The target was the DUF5333 domain-containing protein from Pararhodobacter.

Target sequence: MKLGTFLPTTLATATLALSLAVTSAQAQTTPQAEVNATLMADDYIWSGLFSVAVADQIRNECARMDARTFRATRFLYDLYGKARDYGYSRDQIDTFRRDEANQELLRTWVMQYFDQNGVQLDAPETFCALGEAEIAAGTRAGTLLRAR

Starting minibinder: MSVIELIIELIQKYAEENPEDAKEEMEEFNDENSGKHFTAEEFPAYFADDAYKKSGFDNLEDFFEDLKDIMSSLL

Predicted complex (target, then binder):
Amino acid sequence: MKLGTFLPTTLATATLALSLAVTSAQAQTTPQAEVNATLMADDYIWSGLFSVAVADQIRNECARMDARTFRATRFLYDLYGKARDYGYSRDQIDTFRRDEANQELLRTWVMQYFDQNGVQLDAPETFCALGEAEIAAGTRAGTLLRAR
Amino acid sequence: MSVIELIIELIQKYAEENPEDAKEEMEEFNDENSGKHFTAEEFPAYFADDAYKKSGFDNLEDFFEDLKDIMSSLL
């Protein structure tokens, strides 16, 4: 989960949200545990994060796969917009994204997927084979990859 | 140099280093918008505007740092 580790200025955003005269009561009073549960239960958001993580690891491990970085960046910001549609603040969404337990859960889903599809972590060619299958099948992860 | 200029420069640099990726993204957008014509020269500003609006950042400095991190991680 490389994407979110370097947002040090989100504290300023949270301060501004606290200074607003009128905000959504849901956004101001929602406990973080409820925010996390709601966002994890959103299939578009959670499956989207899963797909990005799958594609990212494939391109890192397979030398003949490239990331479609513009498409992936736009998609990540689409996911962020979906989370914002719940009325949550940027700080609440960033806290969800950086939560260690949530990141480990996502990693568990990704590792199970790799295991189910014959990927071995010490064999880069198994990542390449999955990447080719994902592209050919048109999966969300496959749409984020290009074969060299 | 202003922050918006730095953002556009970052996107331009990536597009120059990865022209097929940039071209495909630009063409996909043009197809989605039923024949609206966006040129390669316009692409960095368009991409920055679309991403900034979706990001929910309320200032360009925070957006720039986030974008830099995302794009460097996916390169």
């Amino acid at each position: 989960m490389k994407l979110g580790t370097f947002l040090p200025t989100t504290l300023a955003t949270a301060t501004l949200a606290l200074s607003l005269a009128v905000t959504s009561a849901q956004a101001q009073t929602t406990p973080q545990a409820e925010v996390n549960a709601t966002l994890m239960a959103d299939d578009y958001i959670w499956s989207g994060l899963f797909s990005v993580a799958v594609a990212d690891q494939i391109r890192n491990e397979c030398a003949r796969m490239d990331a479609r970085t513009f498409r992936a960046t736009r998609f990540l910001y689409d996911l962020y917009g979906k989370a914002r549609d719940y009325g949550y603040s940027r700080d609440q969404i960033d806290t969800f994204r950086r939560d260690e337990a949530n990141q480990e859960l996502l990693r568990t889903w990704v590792m199970q997927y790799f295991d189910q599809n014959g990927v071995q972590l010490d064999a880069p060619e198994t990542f390449c084979a999955l990447g080719e299958a994902e592209i050919a099948a048109g999966t969300r992860a496959g749409t984020l990859l290009r074969a060299r | 140099m202003s922050v918006i200029e730095l953002i556009i420069e970052l996107i331009q640099k990536y597009a120059e280093e990865n022209p097929e990726d940039a071209k495909e993204e630009m063409e996909e957008f043009n197809d989605e918008n039923s024949g609206k014509h966006f040129t390669a020269e316009e692409f960095p500003a368009y991409f920055a505007d679309d991403a900034y609006k979706k990001s929910g950042f309320d200032n360009l400095e925070d957006f720039f740092e986030d974008l830099k991190d995302i794009m460097s991680s996916l390169l």

All structures and binding outcomes described here were computed, and none was measured.

## Design 1: S55Q

When S55Q was made in the starting binder, recognition of the target was predicted to deteriorate. In helix 3, S55 had touched target Y77 and formed a backbone hydrogen bond with target R90. Glutamine reached target Y80 as well as Y77 but lost that bond, suggesting that a longer side chain disturbed the close approach.

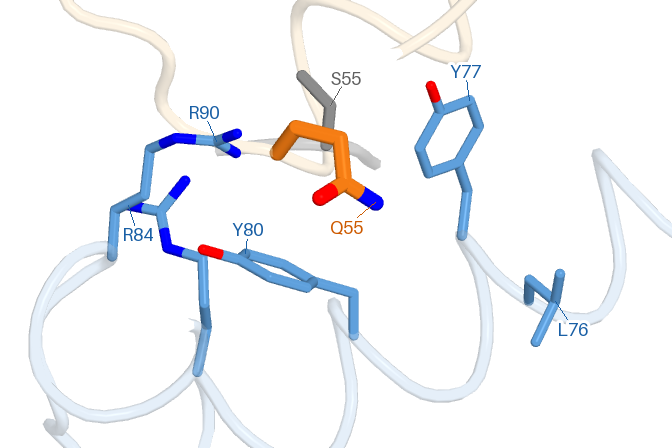
S55Q near target Y77, Y80 and R90, with the old side chain gray, the new one orange and target residues blue. Only one of the repeated predictions is pictured each time, with dashes for its possible hydrogen bonds; the description keeps to bonds found in a majority of the models.

## Design 2: F47V, D66F, L67K

With the starting binder still the parent, or best design so far, F47V, D66F and L67K sharply lowered predicted affinity, and the pose shifted. Valine in helix 3 lost contact with target T73. In helix 4, F66 traded a hydrogen bond to target Y77 and salt bridges to target R90 and R97 for packing, while position 67 remained marginal. No single mutation could be blamed.

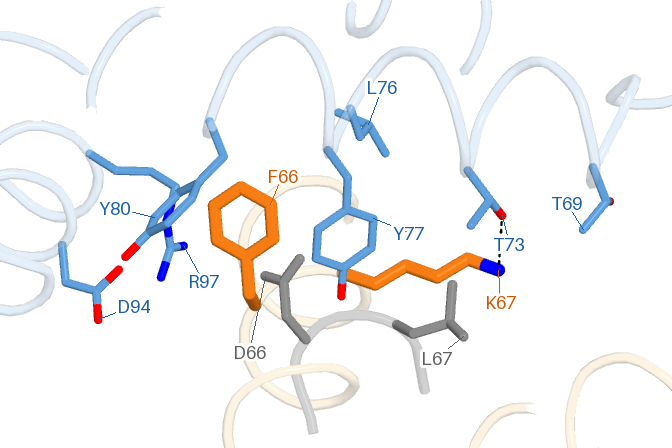
D66F and L67K near target T73, Y77, Y80 and R97, with the old binder laid onto the new pose.

## Design 3: A51K, K54Q

Once A51K and K54Q were in helix 3, predicted affinity was far lower, and the binder could not be placed reliably. Both original residues had rested on target Y77, and K54 had paired with target D78. Crowding by the new lysine or loss of that charge pair may have been responsible.

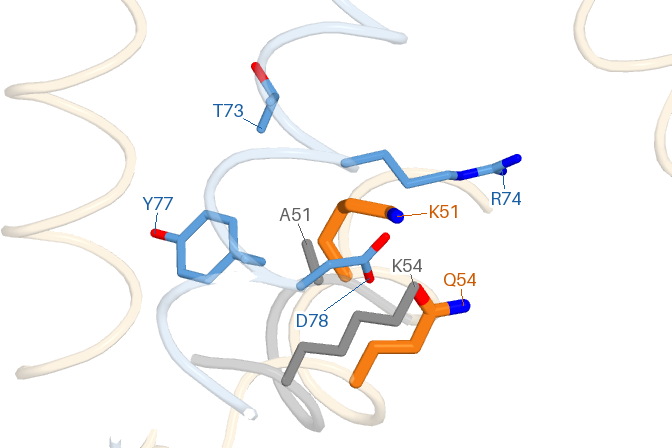
A51K and K54Q near target R74, Y77 and D78.

## Design 4: E28D, F57L

When E28D and F57L were made, recognition was predicted to improve, and this design became the parent. The shorter acid in helix 2 kept the salt bridge to target R71, and loop residue L57 lay against target R90 as phenylalanine had. Binder M71 gained contact with target T73, but binder D66 lost its bridge to target R97. These contacts did not readily explain the gain.

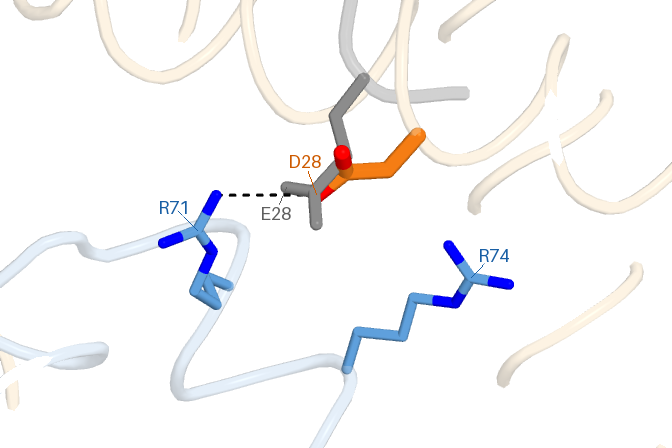
E28D near target R71 and R74.

## Design 5: F47I, L57Y

Against the new parent, F47I and L57Y greatly reduced predicted affinity. Isoleucine retained target F70 but missed T73, while the loop tyrosine left target R90 for Y77 and Y80. The pose moved, and binder E32 lost its salt bridge to target R74. Either mutation could have caused the displacement.

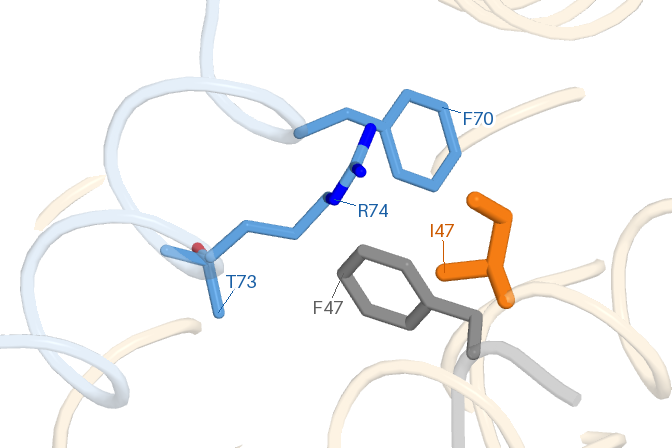
F47I near target F70, T73 and R74.

## Design 6: F43M, L74Q

With F43M and L74Q in the sequence, predicted affinity was about the same, and the parent was kept. Methionine in helix 3 preserved the nonpolar contact with target F70. In helix 4, Q74 gave up leucine's packing against target T69, A72 and T73 and only grazed D56 and R59. New contacts elsewhere, including a salt bridge from binder E20 to target R146, may have compensated.

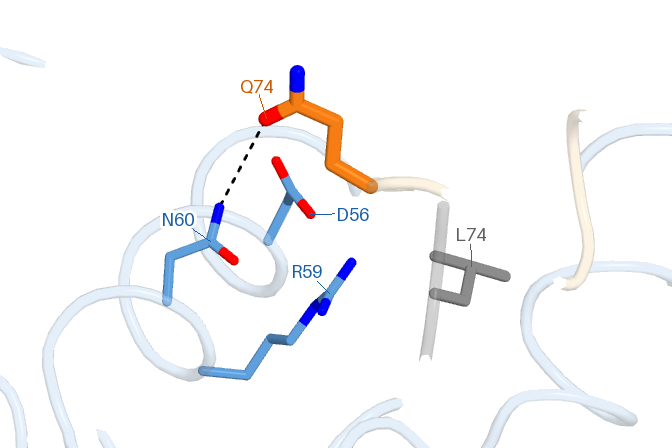
L74Q near target D56 and R59, with the old binder laid onto the new pose.

## Design 7: D21E, E32W

When D21E and E32W were introduced into helix 2, predicted recognition deteriorated severely, leaving no dependable pose. D21 had formed a salt bridge with target R146, and E32 with target R74. Lengthening the first acid may have spoiled its geometry, while tryptophan removed the second charge altogether.

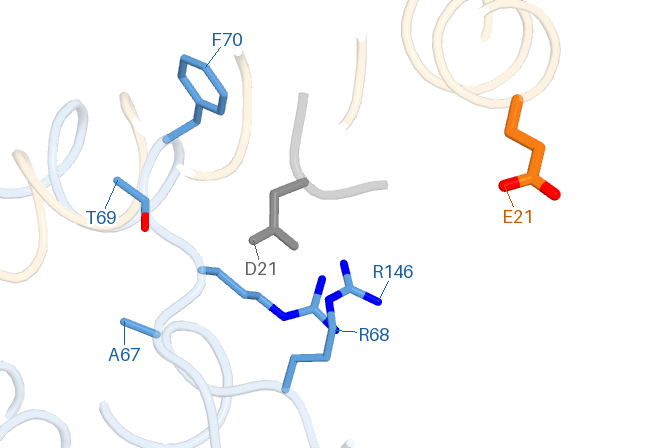
D21E near target R68, T69 and R146, with the variant laid onto the earlier pose.

## Design 8: Y14S, M71A

Relative to the parent, Y14S and M71A lowered predicted affinity. Serine in helix 1 still touched target F70, but alanine in helix 4 lost methionine's contacts with target T69, F70 and T73. Shrinking both side chains probably left the target's aromatic ring less well covered.

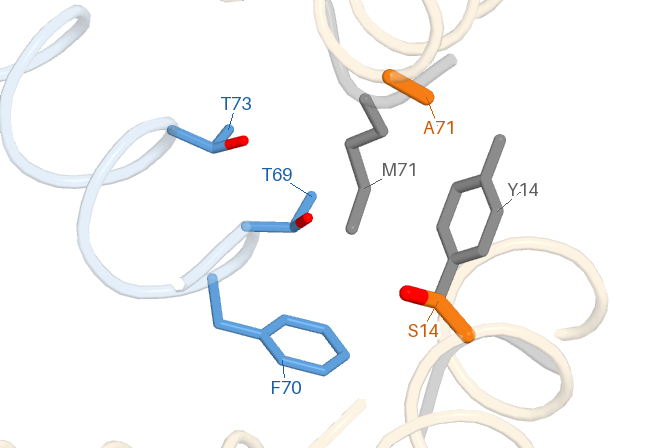
Y14S and M71A near target T69, F70 and T73.

## Design 9: Y14F, F47E

Once Y14F and F47E were present, predicted affinity was much lower, and the binding position became uncertain. Both original residues had contacted target F70. Y14F removed only a hydroxyl, whereas F47E put a charge into a largely nonpolar contact, making it the likelier, though unproven, cause.

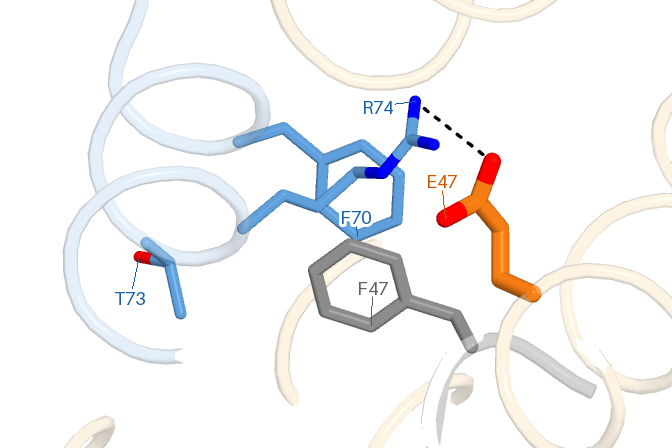
F47E near target F70, T73 and R74.

## Design 10: G56T

When G56T alone was made, recognition was predicted to deteriorate drastically, and no credible pose emerged. This loop glycine had only brushed target R84 and R90, so direct contacts explained little. Glycine allows backbone angles that threonine resists, and the turn after helix 3 may have required them.

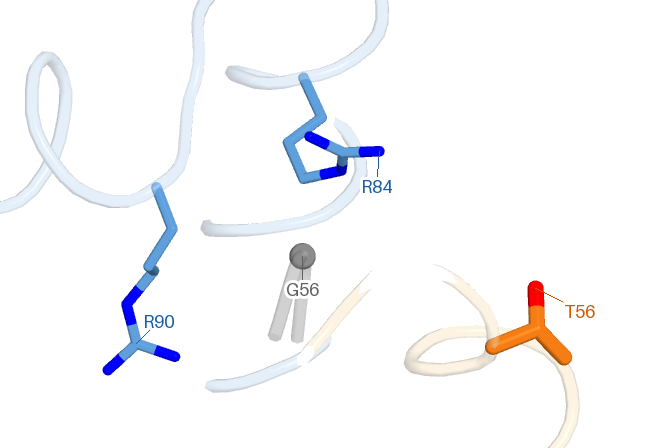
G56T near target R84 and R90, with the variant laid onto the earlier pose.

## Design 11: N18S, S55M, S73Q

With the parent as the baseline, N18S, S55M and S73Q lowered predicted affinity steeply and left the pose unresolved. Loop residue N18 had made no lasting target contact, whereas the backbones of S55 and helix 4's S73 had hydrogen-bonded to target R90 and R59, respectively. Extra bulk at 55 was again suspect, though not isolated.

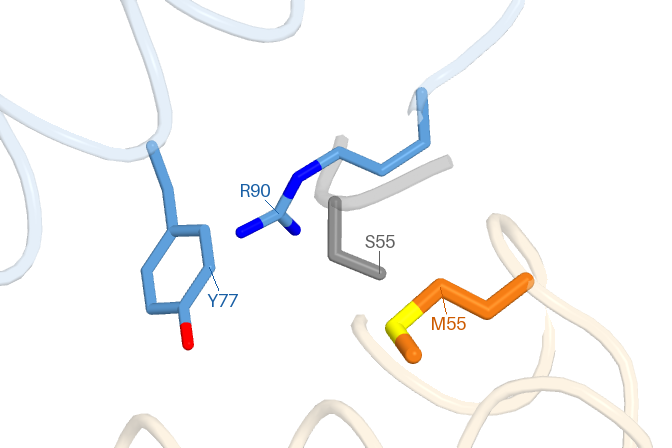
S55M near target Y77 and R90, with the variant laid onto the earlier pose.

## Design 12: D66N

Once D66N was in helix 4, predicted affinity was lower. Asparagine preserved the hydrogen bond to target Y77 but lost the salt bridge to target R90. Because the two side chains are so similar in shape, the result pointed to the value of the negative charge.

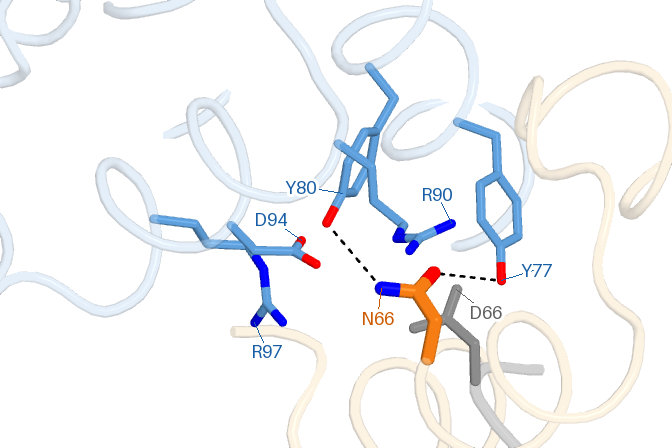
D66N near target Y77, R90 and R97.

## Design 13: E25L, I70K, L74F

When E25L, I70K and L74F were made, predicted recognition improved, and all three passed into the next parent. Leucine in helix 2 kept packing against target F70 and R74, without the former salt bridge. In helix 4, K70 lay along target Y77 and Y80, despite like charges nearby at R90 and R97. F74 reached a patch formed by target V52, D56, A67 and A72. Better nonpolar packing plausibly outweighed the electrostatic costs, but the contributions were not separated.

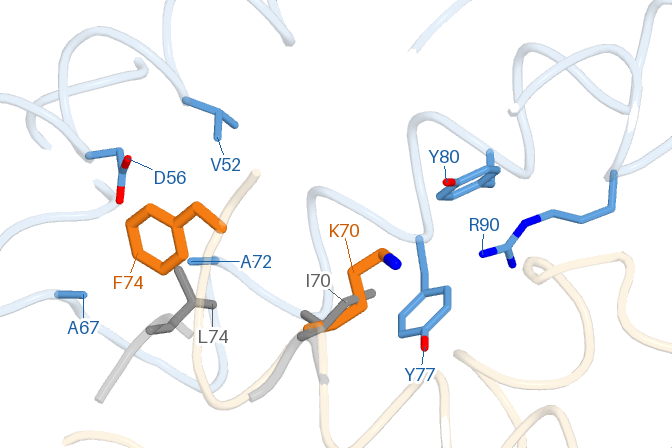
I70K and L74F near target V52, A67, A72, Y77 and Y80, with the old binder laid onto the new pose.

## Design 14: L75A

Compared with that parent, L75A raised predicted affinity and was carried forward. The terminal leucine had touched target V52 and A53, whereas alanine formed a backbone hydrogen bond with target R59. Binder S73 gained a similar bond, and binder F74 reached target T69. The smaller residue may have let the end of the chain settle more favorably.

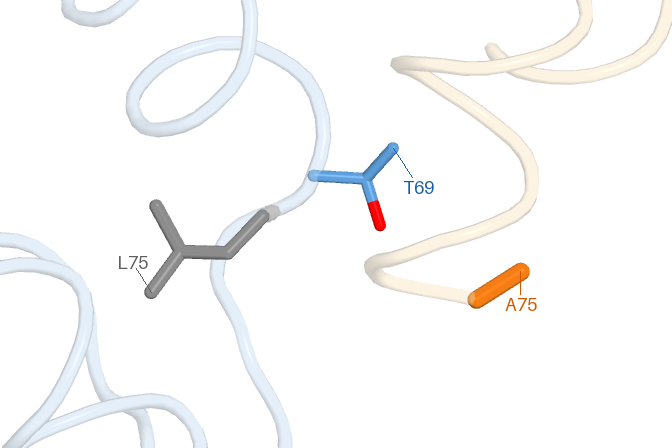
L75A near target T69, with the old binder laid onto the new pose.

## Design 15: E24D, L25V, S55L

With E24D, L25V and S55L in place, predicted affinity was far lower. In helix 2, D24 retained the salt bridges to target R68 and R146, and V25 kept target F70 but exchanged R74 for R71. Like glutamine before it, L55 reached target Y80 and lost the backbone bond to R90. Binder D21 and D66 also lost their salt bridges, suggesting a disturbance across the interface.

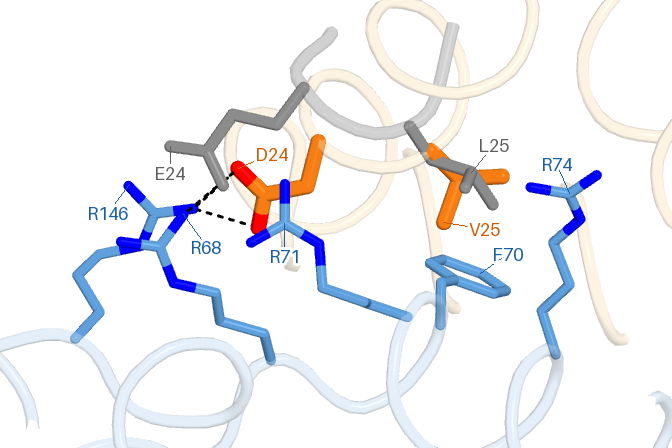
E24D and L25V near target R68, F70, R71, R74 and R146.

## Design 16: D21N, F63L, F74L

When D21N, F63L and F74L were combined, recognition was predicted to deteriorate greatly, with no trustworthy pose. D21N neutralized the partner of target R146. The leucines replaced helix 4 rings that had met target Y77 and the patch around target A72, respectively. Lost charge and reduced packing could both have contributed.

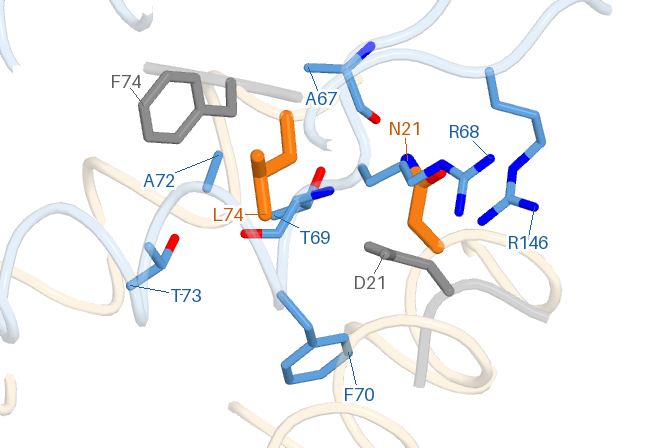
D21N and F74L near target T69, A72 and R146, with the variant laid onto the earlier pose.

## Design 17: F47V

Measured against the parent's prediction, F47V alone caused a large drop in expected affinity. Phenylalanine had spanned target F70, T73 and R74, whereas valine made no persistent contact, and nearby binder F43 also lost target F70. This isolated change supported the inference that a large ring was needed here, consistent with every earlier replacement at 47.

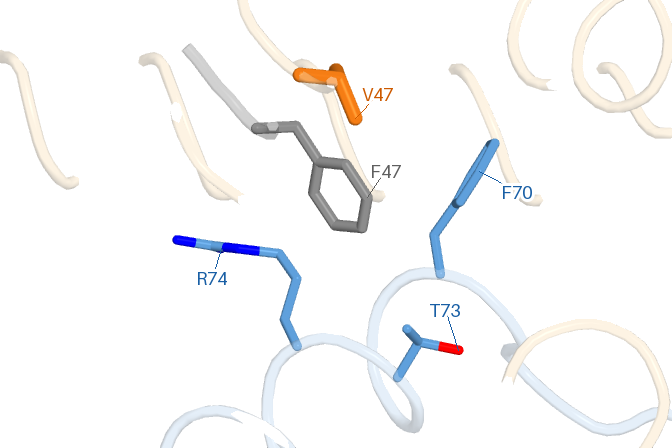
F47V near target F70, T73 and R74.

## What the target favored

Design 14 was the best overall, with a confidently modelled interface and far better predicted binding than the start. It carried E25L, E28D, F57L, I70K, L74F and L75A.

Final sequence: MSVIELIIELIQKYAEENPEDAKELMEDFNDENSGKHFTAEEFPAYFADDAYKKSGLDNLEDFFEDLKDKMSSFA

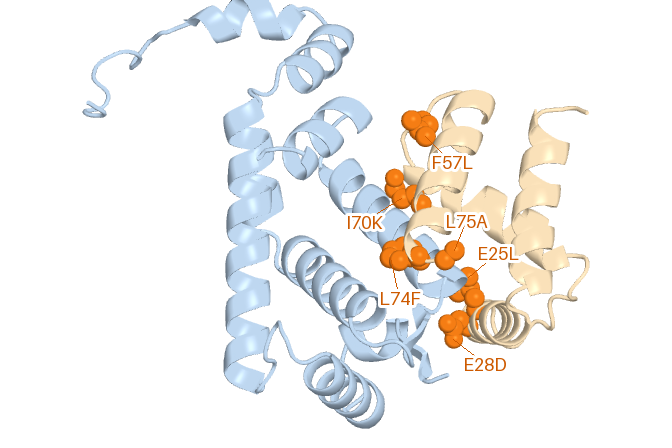
The final complex, with the target pale blue, the binder pale orange and side chains differing from the start as orange spheres.

The predictions favored a nonpolar enclosure for target F70, built from binder I11, Y14, A15, A22, L25, F43, F47 and M71, with phenylalanine at 47 the best-supported requirement. Binder A51, K54, S55 and F63 surrounded target Y77, while F74 covered the patch near target A72.

Around this core, the predictions favored acids facing target arginines, most clearly binder D66 opposite R90. Binder D21, E24, D28 and E32 made further salt bridges, although none was tested alone. Small residues were preferred at binder positions 55, 56 and 75, apparently to accommodate the backbone. The changes to avoid were shrinking or charging F47, neutralizing D66, enlarging S55 and replacing G56 with a branched residue.